# Fitting a minibinder to ribonuclease VapC

How does a small helical protein grip a surface that is both greasy and charged? This site on ribonuclease VapC sets leucines, alanines and prolines among aspartates and arginines, so a partner must cover nonpolar surface without stranding a charge.

The target sequence: MKYVVDANIILSGLIADSMTRRLLVELEDGLLTPAYVYDEIGAYTEMVSEKAGLSPVGVEELIELLFERIDVVPRPVVLDSLQEAARIMRNTDPDDAVYLAAAIERDAHLWSDDSDYDEQDAVPVARTDDIVERFEQQISEL

The starting binder, 68 residues long: DDEDDEEQEEIIERLLRILREYAEHGNDFEVTQAYLDAYAWFADRFPERADEFGDAGAPVLREYVERQ

Here is the predicted structure of the unmutated complex.
């Protein structure tokens, strides 16, 4: 499976949500995110530093480590579906459209706990509970 | 009707000028956010013409990304 992760999933992994961090590191399925996410999570560096108990430099190092496992969808690729995604998501948070566009372009599932994505059917959505079940199947197959 | 259409077209031109300003001075996050916020705002305000800013603004955003 391929999963586009949104900013909140990445932030949860950064602030020491131990299950989400483990999934981000150990899930064998492909993880994707649009390049937009760097700027979005960058706005939260101070909050992450406080909640994770890391210096701002330590936060940036953890981000770099996580992104070794996450493939970045290039901005031009995201743009190819951004207008369609914005149309679909216009009654929700506009930033949701960026992650939807990336998932459309990569024929991927979305990994998100945001119920705003329940209002669309362009791509399948997996909540963290669904990813936990996926990971449990992964472990049992070993 | 004609006066409403002229008002809406004027609003689209104002939103496009704002988007171009972000494209000249902002980073990719700021430009993308400006496009999406204006799209959502215009679509909510003028639901019968919901996609018109989105259509007009998409080339501006594409040109910005291609220059990067």
């Amino acid at each position: 499976m391929k999963y586009v992760v949104d900013a909140n999933i990445i932030l949860s992994g950064l602030i020491a949500d131990s299950m989400t961090r483990r999934l981000l590191v150990e899930l064998e399925d492909g993880l994707l995110t649009p390049a937009y996410v760097y700027d979005e999570i960058g706005a939260y560096t101070e909050m992450v530093s406080e909640k994770a108990g890391l210096s701002p430099v330590g936060v940036e190092e953890l981000i770099e480590l996580l992104f070794e496992r996450i493939d970045v969808v290039p901005r031009p690729v995201v743009l190819d579906s951004l207008q369609e995604a914005a149309r679909i998501m216009r009654n929700t948070d506009p930033d949701d459209a960026v992650y939807l566009a990336a998932a459309i372009e990569r024929d991927a599932h979305l990994w998100s706990d945001d119920s705003d994505y329940d209002e669309q059917d362009a791509v399948p959505v997996a909540r963290t509970d669904d990813i936990v079940e996926r990971f449990e199947q992964q472990i049992s197959e070993l | 009707d004609d006066e409403d259409d002229e008002e809406q077209e004027e609003i689209i031109e104002r939103l496009l000028r704002i988007l171009r300003e972000y494209a000249e001075h902002g980073n990719d996050f700021e430009v993308t956010q400006a496009y999406l916020d204006a799209y959502a705002w215009f679509a909510d305000r003028f639901p019968e013409r919901a996609d018109e800013f989105g259509d007009a603004g998409a080339p501006v955003l594409r040109e910005y990304v291609e220059r990067q």

Every structure and outcome here is computed, and none has been confirmed by experiment. Each variant mutates the binder and is compared with the current lead, initially the starting design.

## First contacts along helices 2 and 3

Would Thr32→Ile/Gln33→Arg be preferred over the starting design? Yes, it is predicted to bind better and becomes the current lead. Threonine rests only on the target's Tyr36, while isoleucine also reaches Leu79 and Leu82. Arginine turns a glancing contact into a hydrogen bond with target Tyr36 and a salt bridge with Asp95. Either mutation could be responsible.

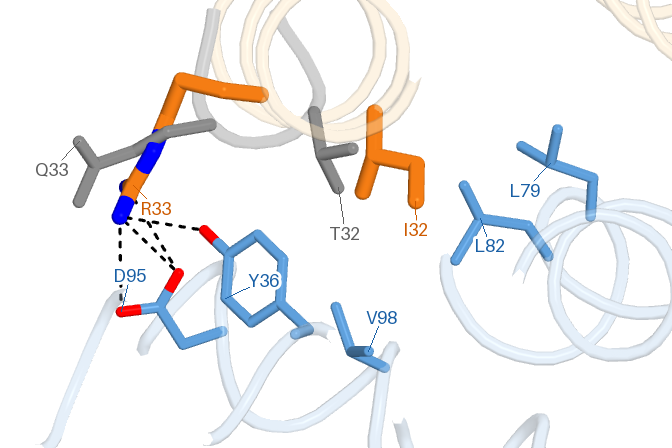
Thr32→Ile/Gln33→Arg near target Tyr36, Leu79, Leu82 and Asp95, with old side chains gray, new ones orange and target residues blue. Each close-up shows one of several predicted models, with close polar atoms joined by dashes; the description keeps to bonds found in a majority of the models.

What does Arg33→Glu/Tyr35→Gly do to affinity? It reduces it sharply in the prediction, leaving no dependable pose. An acid replaces the partner of the target's Asp95, and glycine removes a ring that lay against target Gln83. Both are plausible costs.

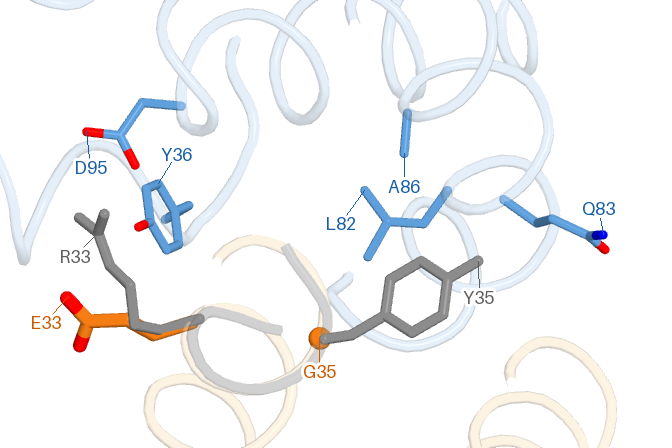
Arg33→Glu/Tyr35→Gly, laid onto the earlier pose, near target Tyr36, Gln83 and Asp95.

Is Asp51→Asn/Leu61→Gln likely to strengthen binding? No, it is expected to weaken it greatly, and the binder's placement becomes uncertain. Asparagine lacks the charge that pairs Asp51 with the target's Arg90, while glutamine puts a polar group where leucine grazes target Leu79 and Leu82.

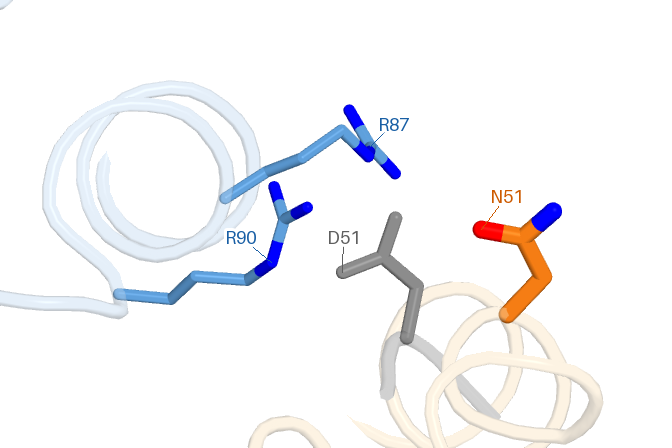
Asp51→Asn, laid onto the earlier pose, near target Arg87 and Arg90.

Does binding drop with Asp28→Thr/Leu36→Phe? Yes, predicted binding drops steeply, with no trustworthy pose. The binder's Asp28 lies against target Arg75, and its Leu36 against target Leu82 and Pro94. A rigid ring may not fit there, though the threonine could also be to blame.

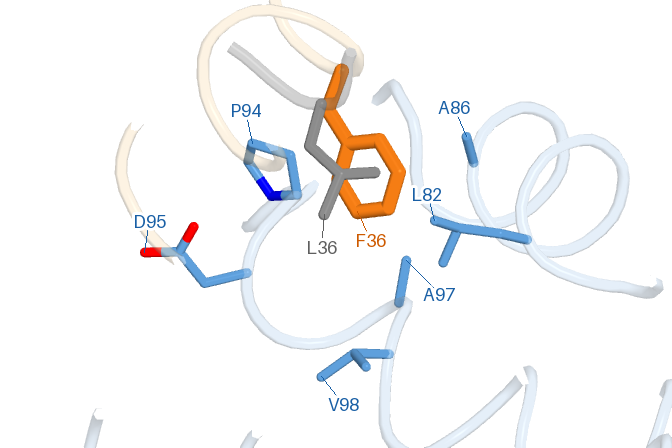
Leu36→Phe among target Leu82, Ala86, Pro94 and Ala97.

## Around the target's Pro94 and Asp95

Is Phe29→Arg/Asp37→Glu tolerated without loss of affinity? Yes, and modelled affinity even improves, so both mutations carry forward. Like phenylalanine, arginine lies against the target's Tyr36 and Asp39, but it also reaches Glu40 and forms a salt bridge with Asp95. The longer Glu37 settles onto target Pro94. A positive charge seems suited to this acidic patch, although the pair shares the credit.

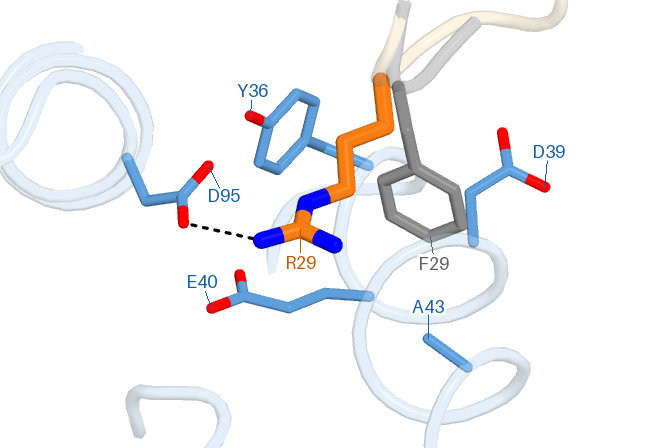
Phe29→Arg, with the old binder laid onto the new pose, near target Tyr36, Asp39, Glu40 and Asp95.

And Leu36→Met/Gly54→Lys: gain, loss or wash? A large predicted loss, without a reliable pose. The binder's Leu36 nestles among target Leu82, Ala86, Pro94 and Ala97, which flexible methionine may fill less well. Lysine, meanwhile, adds bulk where glycine just brushes target Gln83.

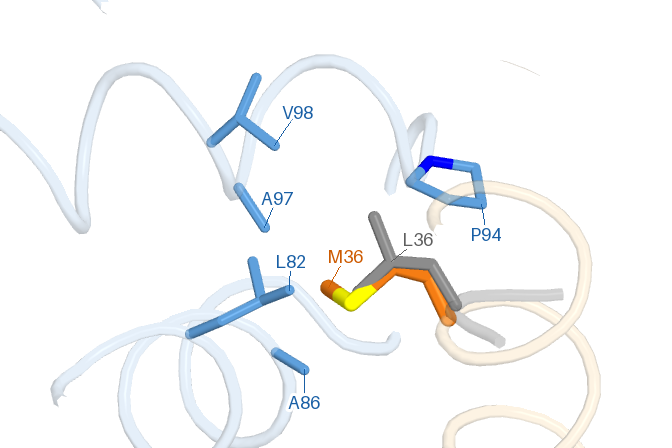
Leu36→Met among target Leu82, Ala86, Pro94 and Ala97.

Would Arg33→Glu/Asp51→Ala be preferred? No, the current lead is predicted to bind far better. Glu33 still touches the target's Pro94 but gives up arginine's salt bridges to Asp93 and Asp95, and Ala51 loses the bridge to target Arg87. The lost charge pairs probably matter, in unknown proportion.

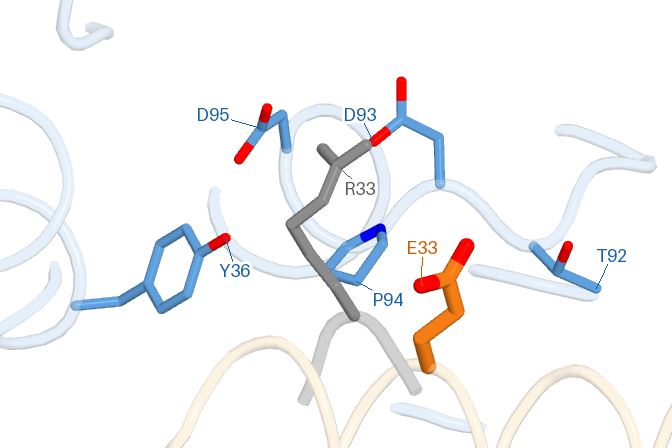
Arg33→Glu beside target Asp93, Pro94 and Asp95.

## Facing the target's Leu82 and Gln83

What does Ala58→Ile do to affinity? It raises it in the model, and this variant becomes the current lead. Alanine hardly reaches the target's Gln83, whereas isoleucine presses against it, presumably filling a gap. The hydrogen bond to that glutamine also passes from the binder's Asp55 to its Asp51.

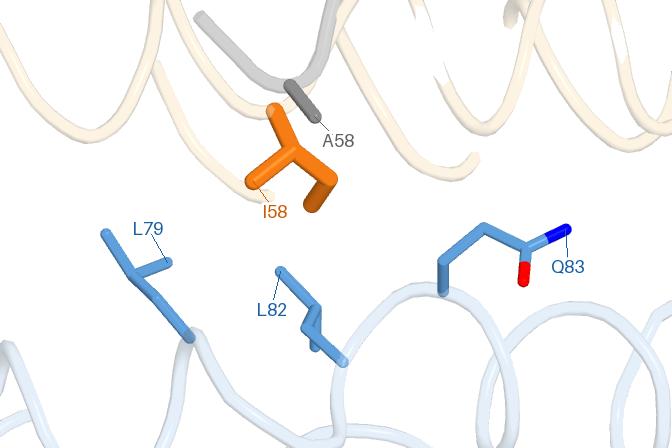
Ala58→Ile near target Leu79, Leu82 and Gln83.

Is Ile32→Leu/Tyr35→His likely to strengthen binding? No, it probably weakens it. Leucine adds contacts with the target's Leu82 and Val98, while histidine trades tyrosine's packing on Leu82 for a hydrogen bond to Gln83. The new contacts apparently do not repay what is lost, including the binder's Leu36 contact with target Ala86.

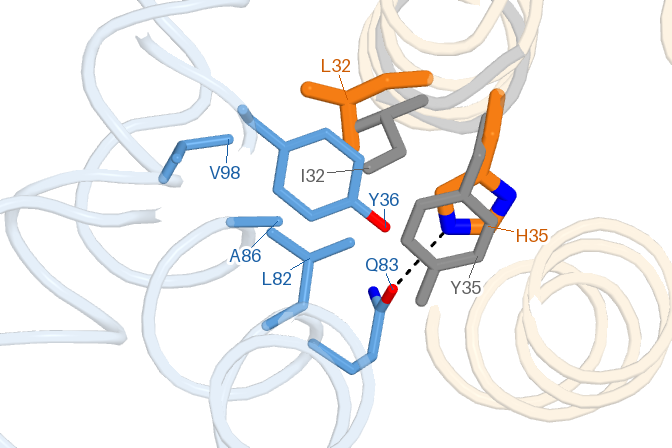
Ile32→Leu/Tyr35→His near target Tyr36, Leu82, Gln83 and Val98.

Does binding drop with Tyr35→Thr/Ala40→Asp? Yes, the computed drop is large. Aspartate turns a faint touch on the target's Arg90 into a salt bridge and hydrogen-bonds to the backbone of Asn91. But threonine no longer holds target Leu82, and the binder's Leu36 leaves target Ala86 and Ala97. Polar gains at the rim seem a poor exchange for central packing.

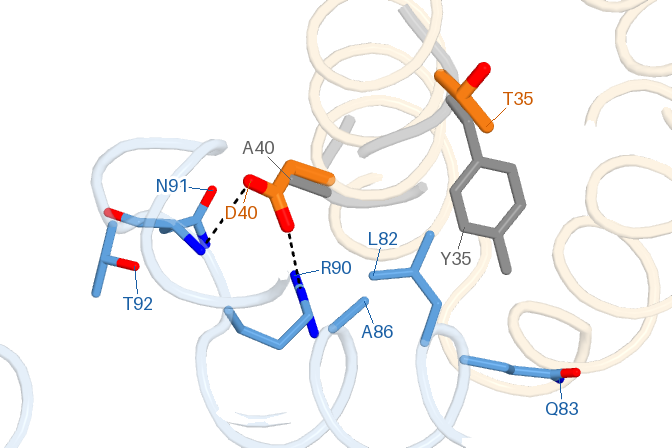
Tyr35→Thr/Ala40→Asp near target Leu82, Arg90 and Asn91.

## The start of helix 2

Is Asp28→Glu tolerated? Yes, with predicted affinity about unchanged, so the current lead stays. Both acids form a salt bridge with the target's Arg75, and both sit near the like charge of target Asp39. A backbone hydrogen bond to that aspartate disappears at little apparent cost.

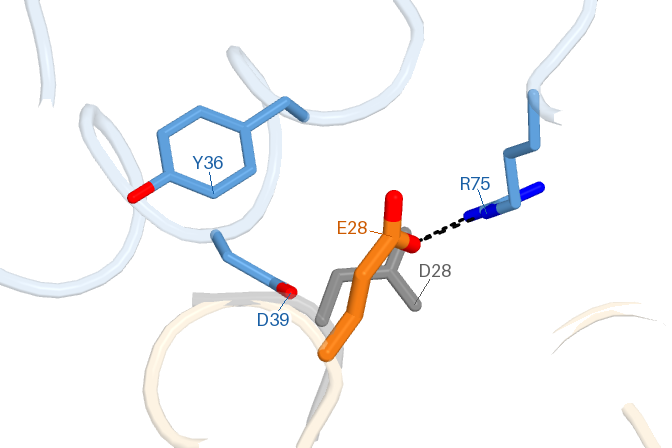
Asp28→Glu near target Asp39 and Arg75.

Is Asn27→His/Tyr35→Asn a gain, a loss or a wash? A heavy loss in the model, which finds no convincing pose. Asn27, in a binder loop, leans on the target's Asp39, and Tyr35 covers target Leu82. Small, polar asparagine is probably a poor substitute for that ring, though histidine may contribute.

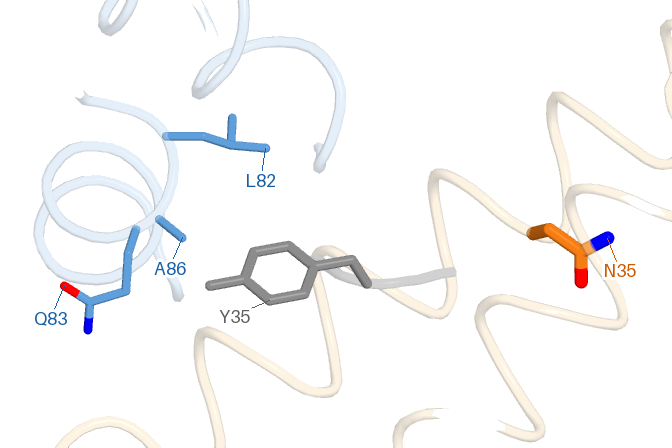
Tyr35→Asn, laid onto the earlier pose, near target Leu82, Gln83 and Ala86.

Would Arg29→Glu be preferred? No, the current lead is expected to bind much better. Glutamate still touches the target's Tyr36 and Asp39, but loses the Glu40 contact and the salt bridge to Asp95. This lone mutation places an acid among acids, so repulsion is a likely explanation.

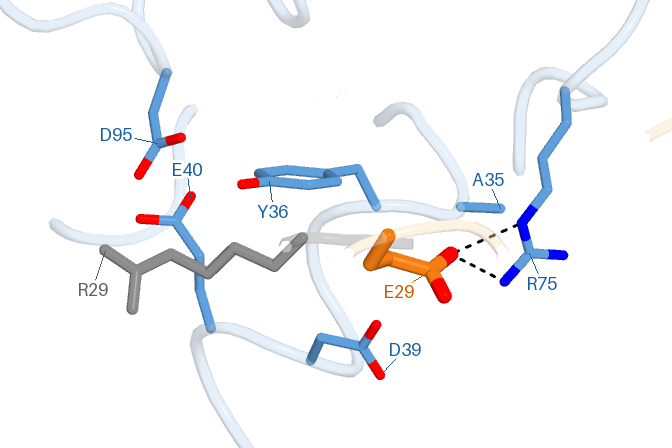
Arg29→Glu near target Tyr36, Asp39, Glu40 and Asp95.

What does Ile32→Met do to affinity? It leaves the predicted affinity essentially alone and is not kept. Methionine preserves isoleucine's contact with the target's Tyr36 and extends to Val98, suggesting room for another nonpolar shape but no reward for the extra reach.

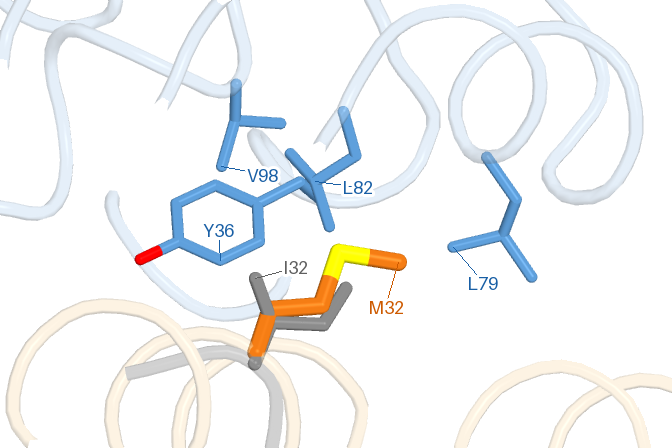
Ile32→Met near target Tyr36 and Val98.

## Along the target from Arg75 to Arg90

Is Ile58→Tyr likely to strengthen binding? No, it is predicted to weaken it. Tyrosine keeps the contact with the target's Gln83, rests on Leu79 and hydrogen-bonds to that leucine's backbone. Yet the binder's Tyr35 comes away from target Leu82. Perhaps alanine underfills this space and tyrosine overfills it.

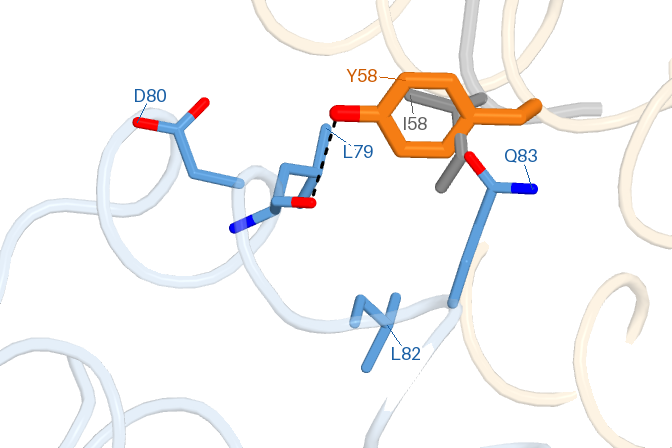
Ile58→Tyr near target Leu79, Leu82 and Gln83.

Does binding drop with Leu61→Glu? Yes, modelled binding falls sharply. Leucine sits against the target's Leu79, whereas glutamate makes no lasting target contact, and the binder's Asp51 loses its hydrogen bond to target Gln83. A charged group appears unable to replace this nonpolar pairing.

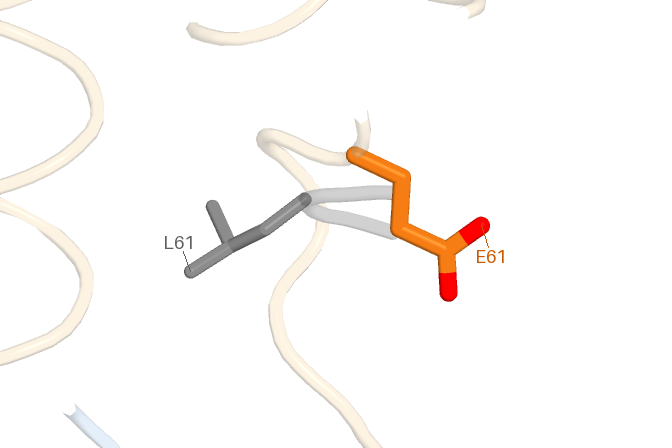
Leu61→Glu, with the old binder laid onto the new pose.

Is Tyr39→Met tolerated? No, some predicted affinity is lost. The binder's tyrosine spreads across target Ala86, Arg87 and Arg90, while methionine touches only Gln83 and Ala86. A broad aromatic face probably suits those long arginine side chains better. The binder's Leu36 also loses target Ala86 and Ala97.

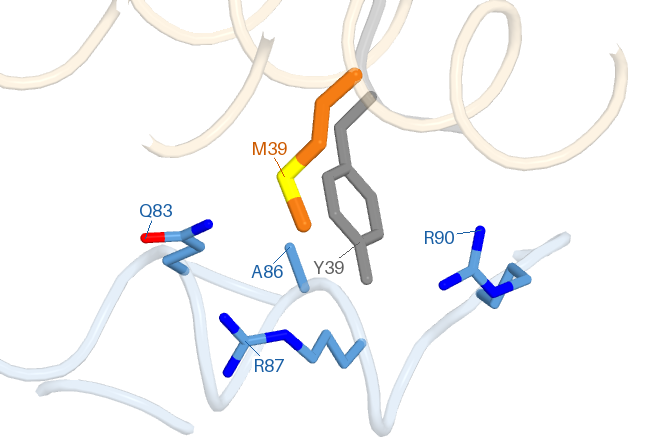
Tyr39→Met near target Gln83, Ala86, Arg87 and Arg90.

What about Ile32→Val/Tyr35→Gly: gain, loss or wash? A large computed loss. Valine retains the contact with the target's Tyr36, but glycine offers nothing to Leu82 and tends to loosen a helix. That makes the missing tyrosine the likelier cause, although neither mutation is tested alone.

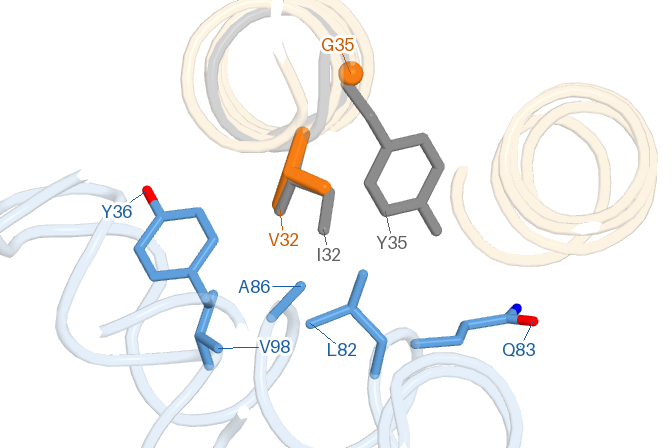
Ile32→Val/Tyr35→Gly near target Tyr36 and Leu82.

Would Asp28→Gly/Leu61→Phe be preferred? No, the prediction strongly favors the current lead. Glycine gives up the salt bridge to the target's Arg75 and only skims target Asp39. Phenylalanine keeps leucine's contact with target Leu79, so the contacts point toward the lost aspartate, without clearing the bulkier ring.

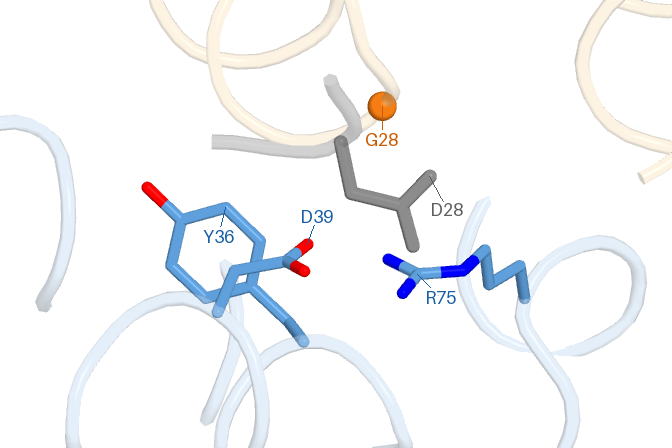
Asp28→Gly near target Asp39 and Arg75.

## What this target wants

The best design combines Phe29→Arg/Thr32→Ile/Gln33→Arg/Asp37→Glu/Ala58→Ile. It is predicted to bind far better than the start, with a confidently modelled interface.

Its sequence: DDEDDEEQEEIIERLLRILREYAEHGNDREVIRAYLEAYAWFADRFPERADEFGDAGIPVLREYVERQ

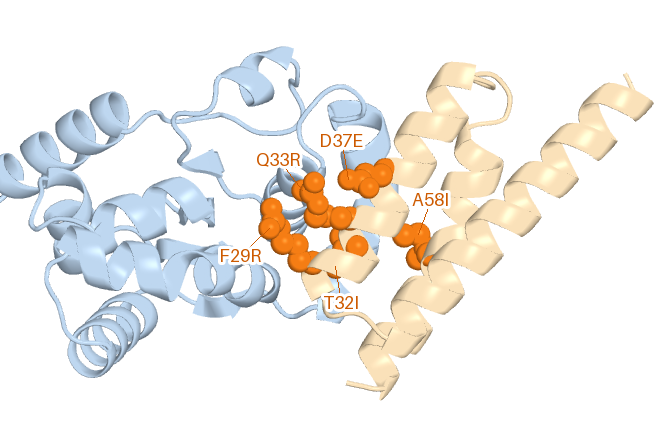
The final complex, with the target pale blue, the binder pale orange and side chains that differ from the start as orange spheres.

The predictions favor a nonpolar center. Binder Ile32, or equally methionine, covers target Tyr36; binder Tyr35 and Leu36 meet target Leu82; and binder Leu61 meets target Leu79. Binder position 58 does best with a medium-sized nonpolar side chain against target Gln83, and position 39 with tyrosine across target Arg87 and Arg90.

Around that center, they favor complementary charge: binder Arg29 and Arg33 toward target Asp95 and its acidic neighbors, an acid at binder position 28 toward target Arg75, and binder Asp51 toward target Arg87. The evidence for binder positions 33, 35, 36 and 51, and for needing the acid at 28, comes only from paired mutations.

The predictions disfavor acids at binder positions 29, 33 and 61, small or polar replacements for its Tyr35, and a bulky ring at 58. Extra contacts seem to help little when they come at the expense of central packing.